Biochemist: The target is SirA, the sporulation inhibitor of replication protein from Paenisporosarcina cavernae, and the binder is a nanobody.

Target sequence: MGLVREYIVIHVKEEYVPFIHGKENHIHELFTDTYSLKKEIPLEFMYVCKELYWEEFMNVVASQTQEDYVHFSINKPTIFMHHPIKGEANITIFDQFIHISCKGNAMLDLDIFSLLSKTSNTYFAFQKNSKSYGWLRPIKHFV

Starting nanobody: DVQLVESGGGLVQPGGSLRLSCAASESLSSFYLVAWYRQGPGEQRELVAVILRNGLRLYADSVKGRFTISRDNAKNMVYLLMSNLRPEDTAVYYCNRDSDGPWGQGTQVTVSS

Structure prediction before any mutation:
Amino acid sequence: MGLVREYIVIHVKEEYVPFIHGKENHIHELFTDTYSLKKEIPLEFMYVCKELYWEEFMNVVASQTQEDYVHFSINKPTIFMHHPIKGEANITIFDQFIHISCKGNAMLDLDIFSLLSKTSNTYFAFQKNSKSYGWLRPIKHFV
Amino acid sequence: DVQLVESGGGLVQPGGSLRLSCAASESLSSFYLVAWYRQGPGEQRELVAVILRNGLRLYADSVKGRFTISRDNAKNMVYLLMSNLRPEDTAVYYCNRDSDGPWGQGTQVTVSS
């Protein structure tokens, strides 16, 4: 398993969530156009998204049980995730976005999305070098 | 530092139309987005429409199909064209790029039969 999957995750302000609904493909195009040219996230995201705080993620990680033999190693601002069967991941928390690097089984990616979703229902992800994007949880599940 | 000034409000009958203007004190090319907000009597300020620098337009569900946001870079203006106005649209309207402020004086829109 040498394939690495990379994601950029943003924390959308709740007031913008219904505005982006139905327009996700356009937000993805903005990300892709900016990232392909500058290797940066669009500066528009500074206004549309919330800042991220390390402590919120540490509270969630600290409360996890180890039912699936998942091991966490922490070196701020990065969380290292190791599962003996599913693979390995790096989760780096920046002020404006989260960078995720996954190696191994795609079920690991879903575990990470579930973990992040414990802190908020308004995370939106872009997979680098891919057409894949979306909300980590469907909006209707929050109504 | 940067100022956005609202104008074009007024009294209009239900079903009528009105165009609000947002004048920027500097080139619109420096704005990654401009948004219209409104605040009705006794209500919290709410986001109505957004235009991004790349031209993407986003709308609240309550105004989709009735309101159109646009901009004119040559004039440093952002507009909100409001059609088929309803009494519920009565509010002070503000334009801004940051939901945290600072806020201008706004422009009053009153929809009354």

How does this design sit on SirA?

Structural biologist: Every structure and binding effect here is computed, not measured. Numbering is sequential along each chain, not by an antibody scheme. The nanobody's CDR1 lies against SirA's helical residues L43, E44 and Y47. CDR2 meets SirA's Y16, F19, K23 and H26, while CDR3 reaches its K13 and E15. From the framework, L47 rests on SirA's Y16 and F19, and A60 on F19.

Biochemist: In CDR3, S99 hydrogen-bonds to SirA's K13 and E15. How does the S99E mutant compare with the parent sequence in predicted affinity?

Structural biologist: It falls far short, with no reliable placement on the target. Glutamate probably brings a negative charge too near SirA's E15.

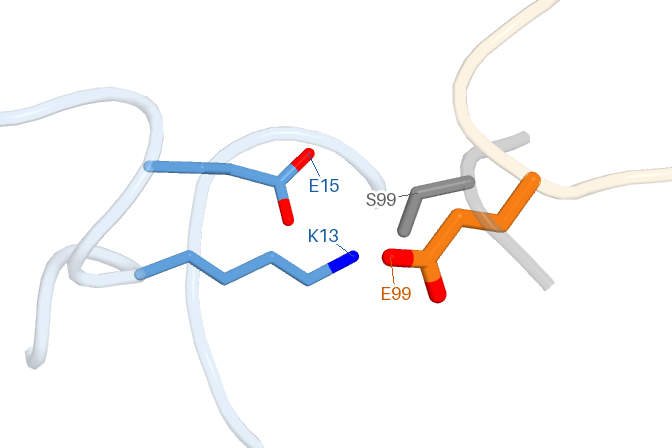
S99E beside SirA's K13 and E15, with the old side chain gray, the new one orange and target residues blue. Here and below, any dashes link polar atoms that lie close in one sampled model; only those that persist from model to model count as bonds in the text.

Biochemist: L58 in CDR2 rests against SirA's F19 and K23. Does L58Y enhance predicted affinity?

Structural biologist: No, it diminishes it greatly, and the complex becomes uncertain. This spot may suit a compact, nonpolar leucine better than a long ring with a hydroxyl.

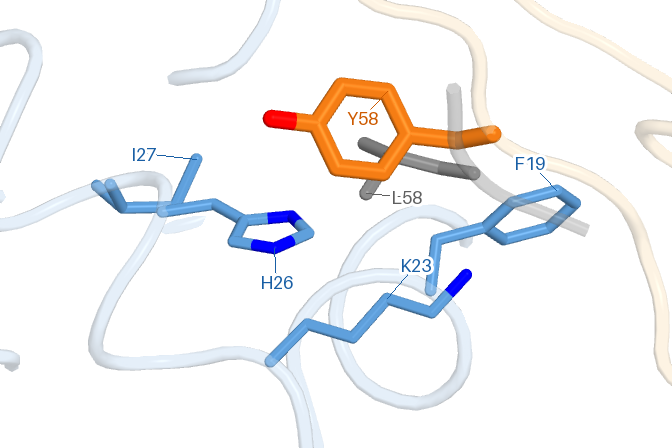
L58Y with SirA's F19, K23, H26 and I27.

Biochemist: Nearby, the nanobody's L56 leans on SirA's H26. What is the expected effect of L56F?

Structural biologist: Binding is expected to drop sharply, and no dependable pose emerges. Phenylalanine is also hydrophobic, so its size or shape is the likelier problem.

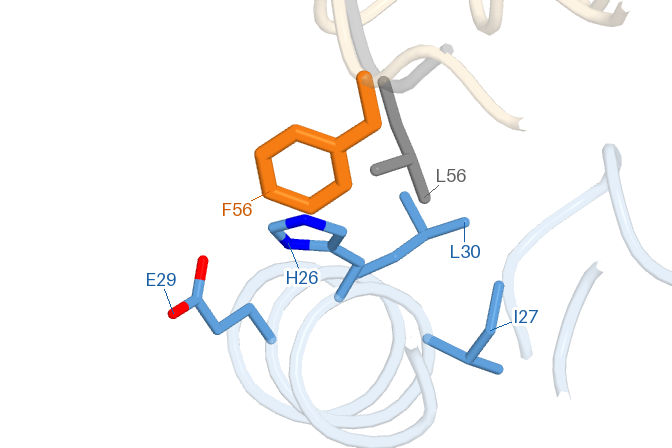
L56F with SirA's H26, I27, E29 and L30.

Biochemist: R97 in CDR3 only grazes SirA's Y47. If R97Y were the sole difference, would binding stay the same?

Structural biologist: No, it is predicted to decrease steeply, leaving the docking unclear. So faint a contact doesn't explain so large a loss.

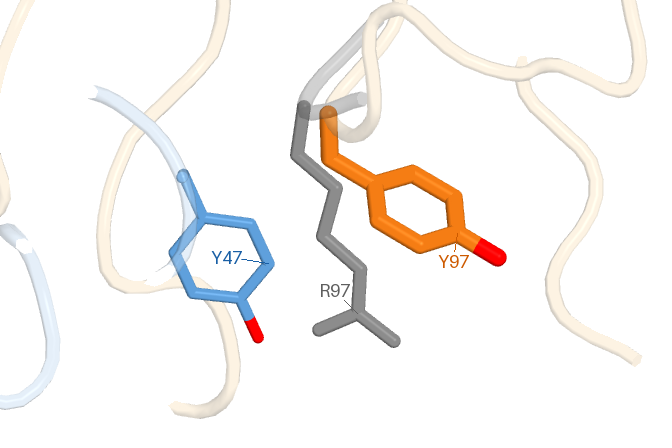
R97Y beside SirA's Y47.

Biochemist: Y32 in CDR1 lies against SirA's L43, E44 and Y47. How does Y32N compare with the parent sequence?

Structural biologist: Its predicted binding is far weaker, without a trustworthy pose. A small, polar asparagine probably cannot replace the ring's broad contact with that helix.

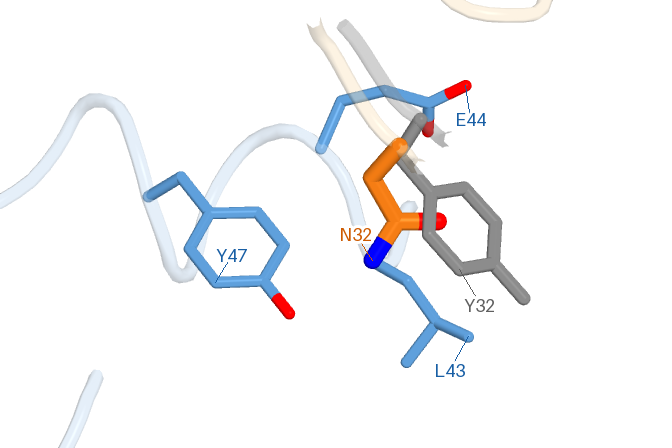
Y32N with SirA's L43, E44 and Y47.

Biochemist: V50 in CDR2 touches SirA's Y16. Does V50G improve affinity?

Structural biologist: No, computed affinity is much diminished, and the placement is doubtful. Removing the side chain may leave a gap beside Y16 and loosen the nanobody's backbone.

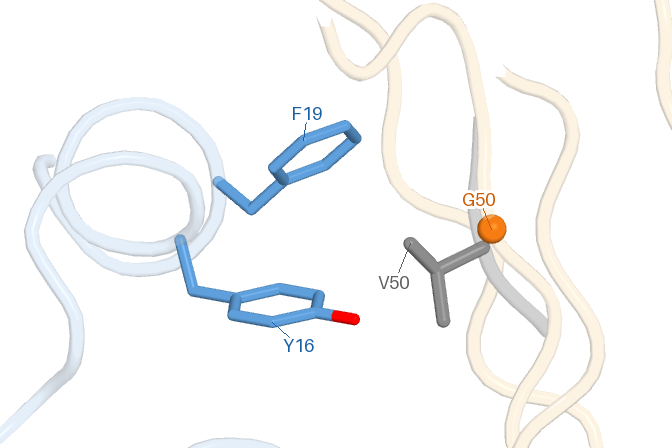
V50G with SirA's Y16 and F19.

Biochemist: Back to the nanobody's S99 and its hydrogen bonds with SirA's K13 and E15. What should S99R do?

Structural biologist: It is expected to enhance binding, and this mutant becomes the parent sequence. R99 forms a salt bridge with SirA's E15, so complementary charge is the likely reason. Elsewhere, the nanobody's L47 gains contact with E15, and its D98 with SirA's Y47.

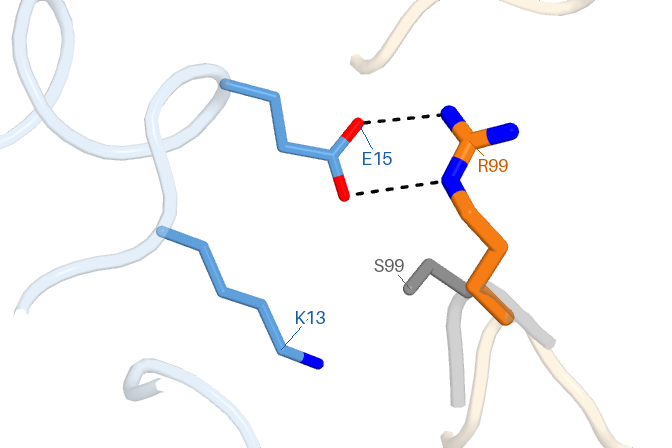
S99R beside SirA's K13 and E15.

Biochemist: On that parent sequence, L58R replaces the leucine lying against SirA's F19 and K23. Would binding be unchanged?

Structural biologist: No, it is predicted to fall heavily, with no convincing arrangement of the complex. Arginine may lose the snug fit against F19 and be repelled by K23.

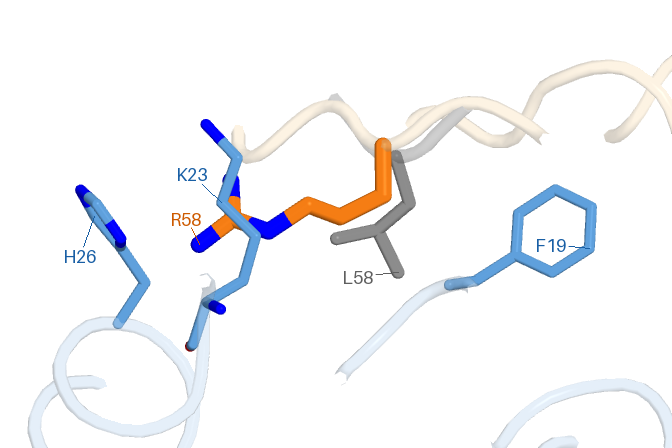
L58R laid onto the earlier design's pose, with SirA's F19, K23 and H26.

Biochemist: Y32W changes the CDR1 ring that meets SirA's L43, E44 and Y47. How does this mutant compare?

Structural biologist: It falls far below the parent sequence in predicted affinity, and its contacts are uncertain. Since asparagine also fares badly, the site seems to need tyrosine's particular size and shape.

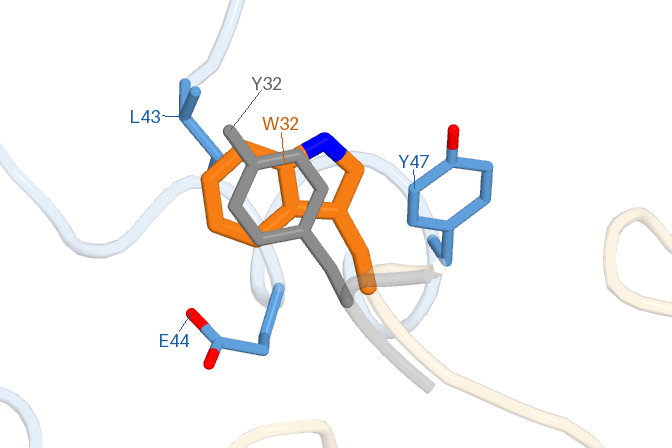
Y32W with SirA's L43, E44 and Y47.

Biochemist: The nanobody's R99 pairs with SirA's E15. Does R99Y enhance affinity?

Structural biologist: No, modelled affinity is greatly diminished, with no reliable pose. Tyrosine cannot form the salt bridge, which supports a preference for positive charge here.

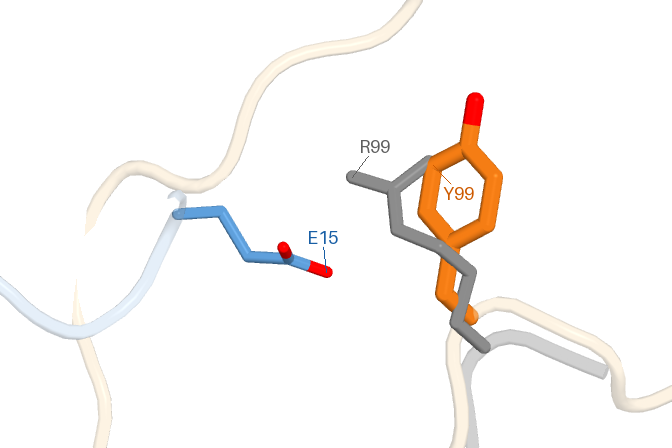
R99Y beside SirA's E15.

Biochemist: R97G removes the CDR3 side chain that brushes SirA's Y47. What is the expected effect?

Structural biologist: Much weaker binding is expected, and the docking is unresolved. Again the contact offers little explanation. With tyrosine and glycine both costly, arginine may help hold CDR3 in shape.

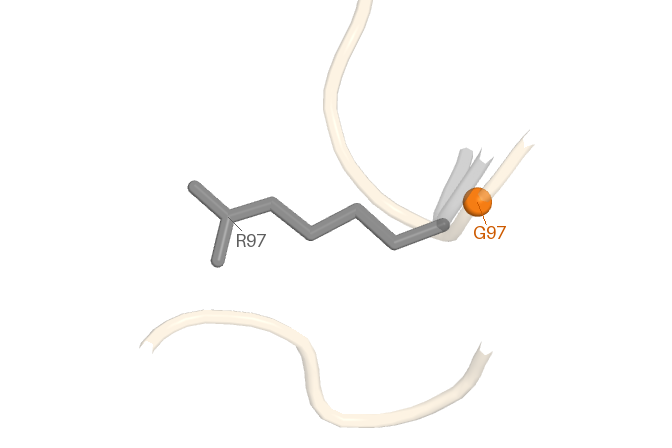
R97G, with no target residue close enough to be drawn.

Biochemist: R57 in CDR2 makes only glancing contact with SirA's K23. With R57E as the only difference, would binding stay the same?

Structural biologist: No, it is predicted to increase, so R57E joins S99R in the parent sequence. E57 also scarcely reaches K23, so direct contacts don't explain the gain. Reversing the charge may ease longer-range repulsion from that lysine.

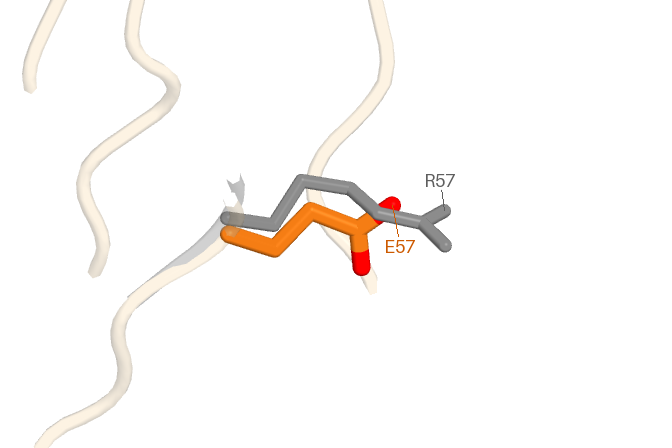
R57E, with no target residue close enough to be drawn.

Biochemist: L56Y replaces the CDR2 leucine resting on SirA's H26. How does it compare with the new parent sequence?

Structural biologist: It falls far short in predicted binding and cannot be placed with confidence. Both aromatic replacements fare badly, suggesting that a rigid ring fits poorly beside H26.

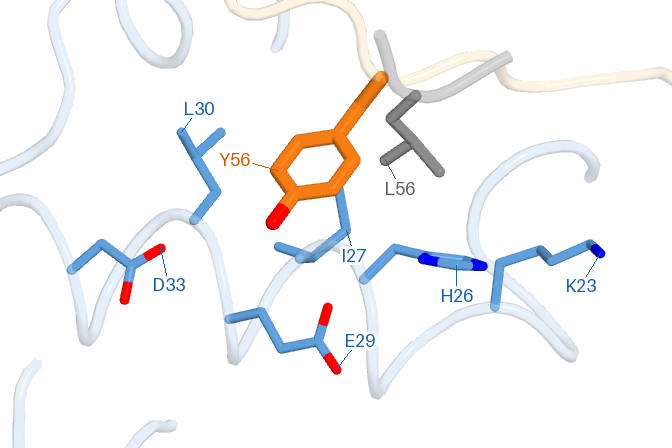
L56Y with SirA's K23, H26, I27, E29, L30 and D33.

Biochemist: R53 in CDR2 just skims SirA's E44. Does R53L strengthen binding?

Structural biologist: No, predicted binding weakens severely, and no clear pose remains. The slight contact doesn't account for that, though arginine may attract E44 from a distance, which leucine cannot.

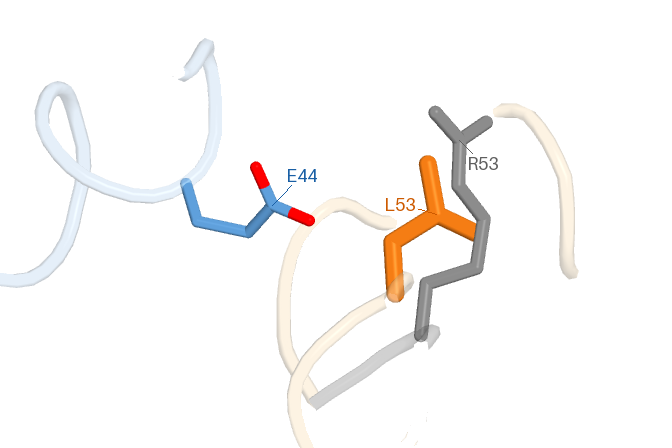
R53L beside SirA's E44.

Biochemist: L33 in CDR1 sits against SirA's Y47. What effect is expected from L33V?

Structural biologist: It is expected to enhance binding, and the mutation is carried forward. V33 keeps the contact with Y47 and also meets SirA's E44. The nanobody's N54 now rests on SirA's L30, and its R97 hydrogen-bonds to Y47. The shorter side chain may let the surfaces settle closer together.

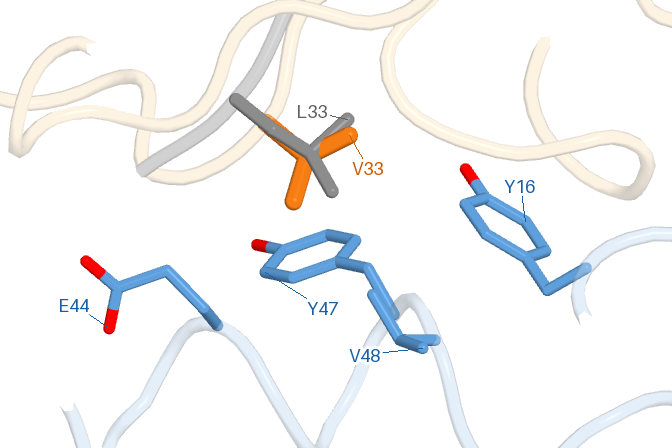
L33V with SirA's Y16, E44, Y47 and V48.

Biochemist: Take that CDR2 residue, N54, on SirA's L30. Would N54Y alone leave binding as it is?

Structural biologist: No, a large decrease is predicted, with an uncertain pose, so N54 stays. There may be too little room beside L30 for a ring, or the loop may depend on asparagine to turn.

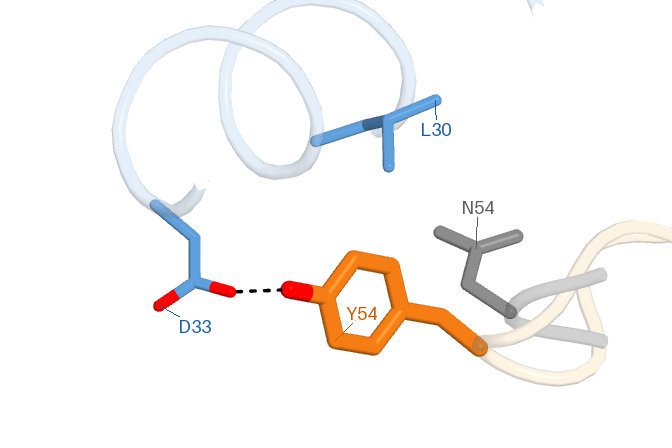
N54Y with SirA's L30 and D33.

Biochemist: Which design is best overall?

Structural biologist: The one combining L33V, R57E and S99R. It is predicted to bind far better than the start, and its interface is modelled with confidence.

Final nanobody: DVQLVESGGGLVQPGGSLRLSCAASESLSSFYVVAWYRQGPGEQRELVAVILRNGLELYADSVKGRFTISRDNAKNMVYLLMSNLRPEDTAVYYCNRDRDGPWGQGTQVTVSS

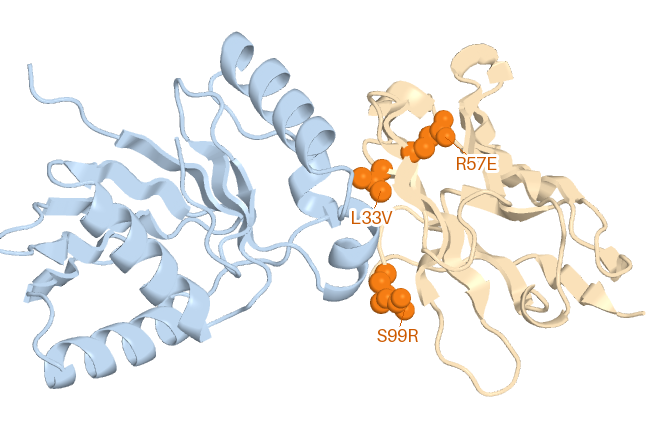
The whole final complex, with SirA pale blue, the nanobody pale orange and the side chains that differ from the start as orange spheres.

Biochemist: So what does SirA want from a binder?

Structural biologist: The predictions favor compact, nonpolar side chains over SirA's Y16, F19, K23 and H26, supplied by the nanobody's L47, V50, L56, L58 and A60. Against the target helix bearing L43, E44 and Y47, they favor tyrosine at binder position 32 and valine at 33, supported by L52, D98 and a hydrogen bond from R97.

They also favor arginine at binder position 99, paired with SirA's E15. Glutamate at 57 and arginine at 53 are preferred too, for less certain reasons.

On the nanobody, they argue against aromatic rings at 54, 56, 58, 97 and 99, glycine at 50 or 97, and asparagine or tryptophan at 32. They also disfavor like charges facing each other, as with glutamate at 99 near SirA's E15 or arginine at 58 near its K23.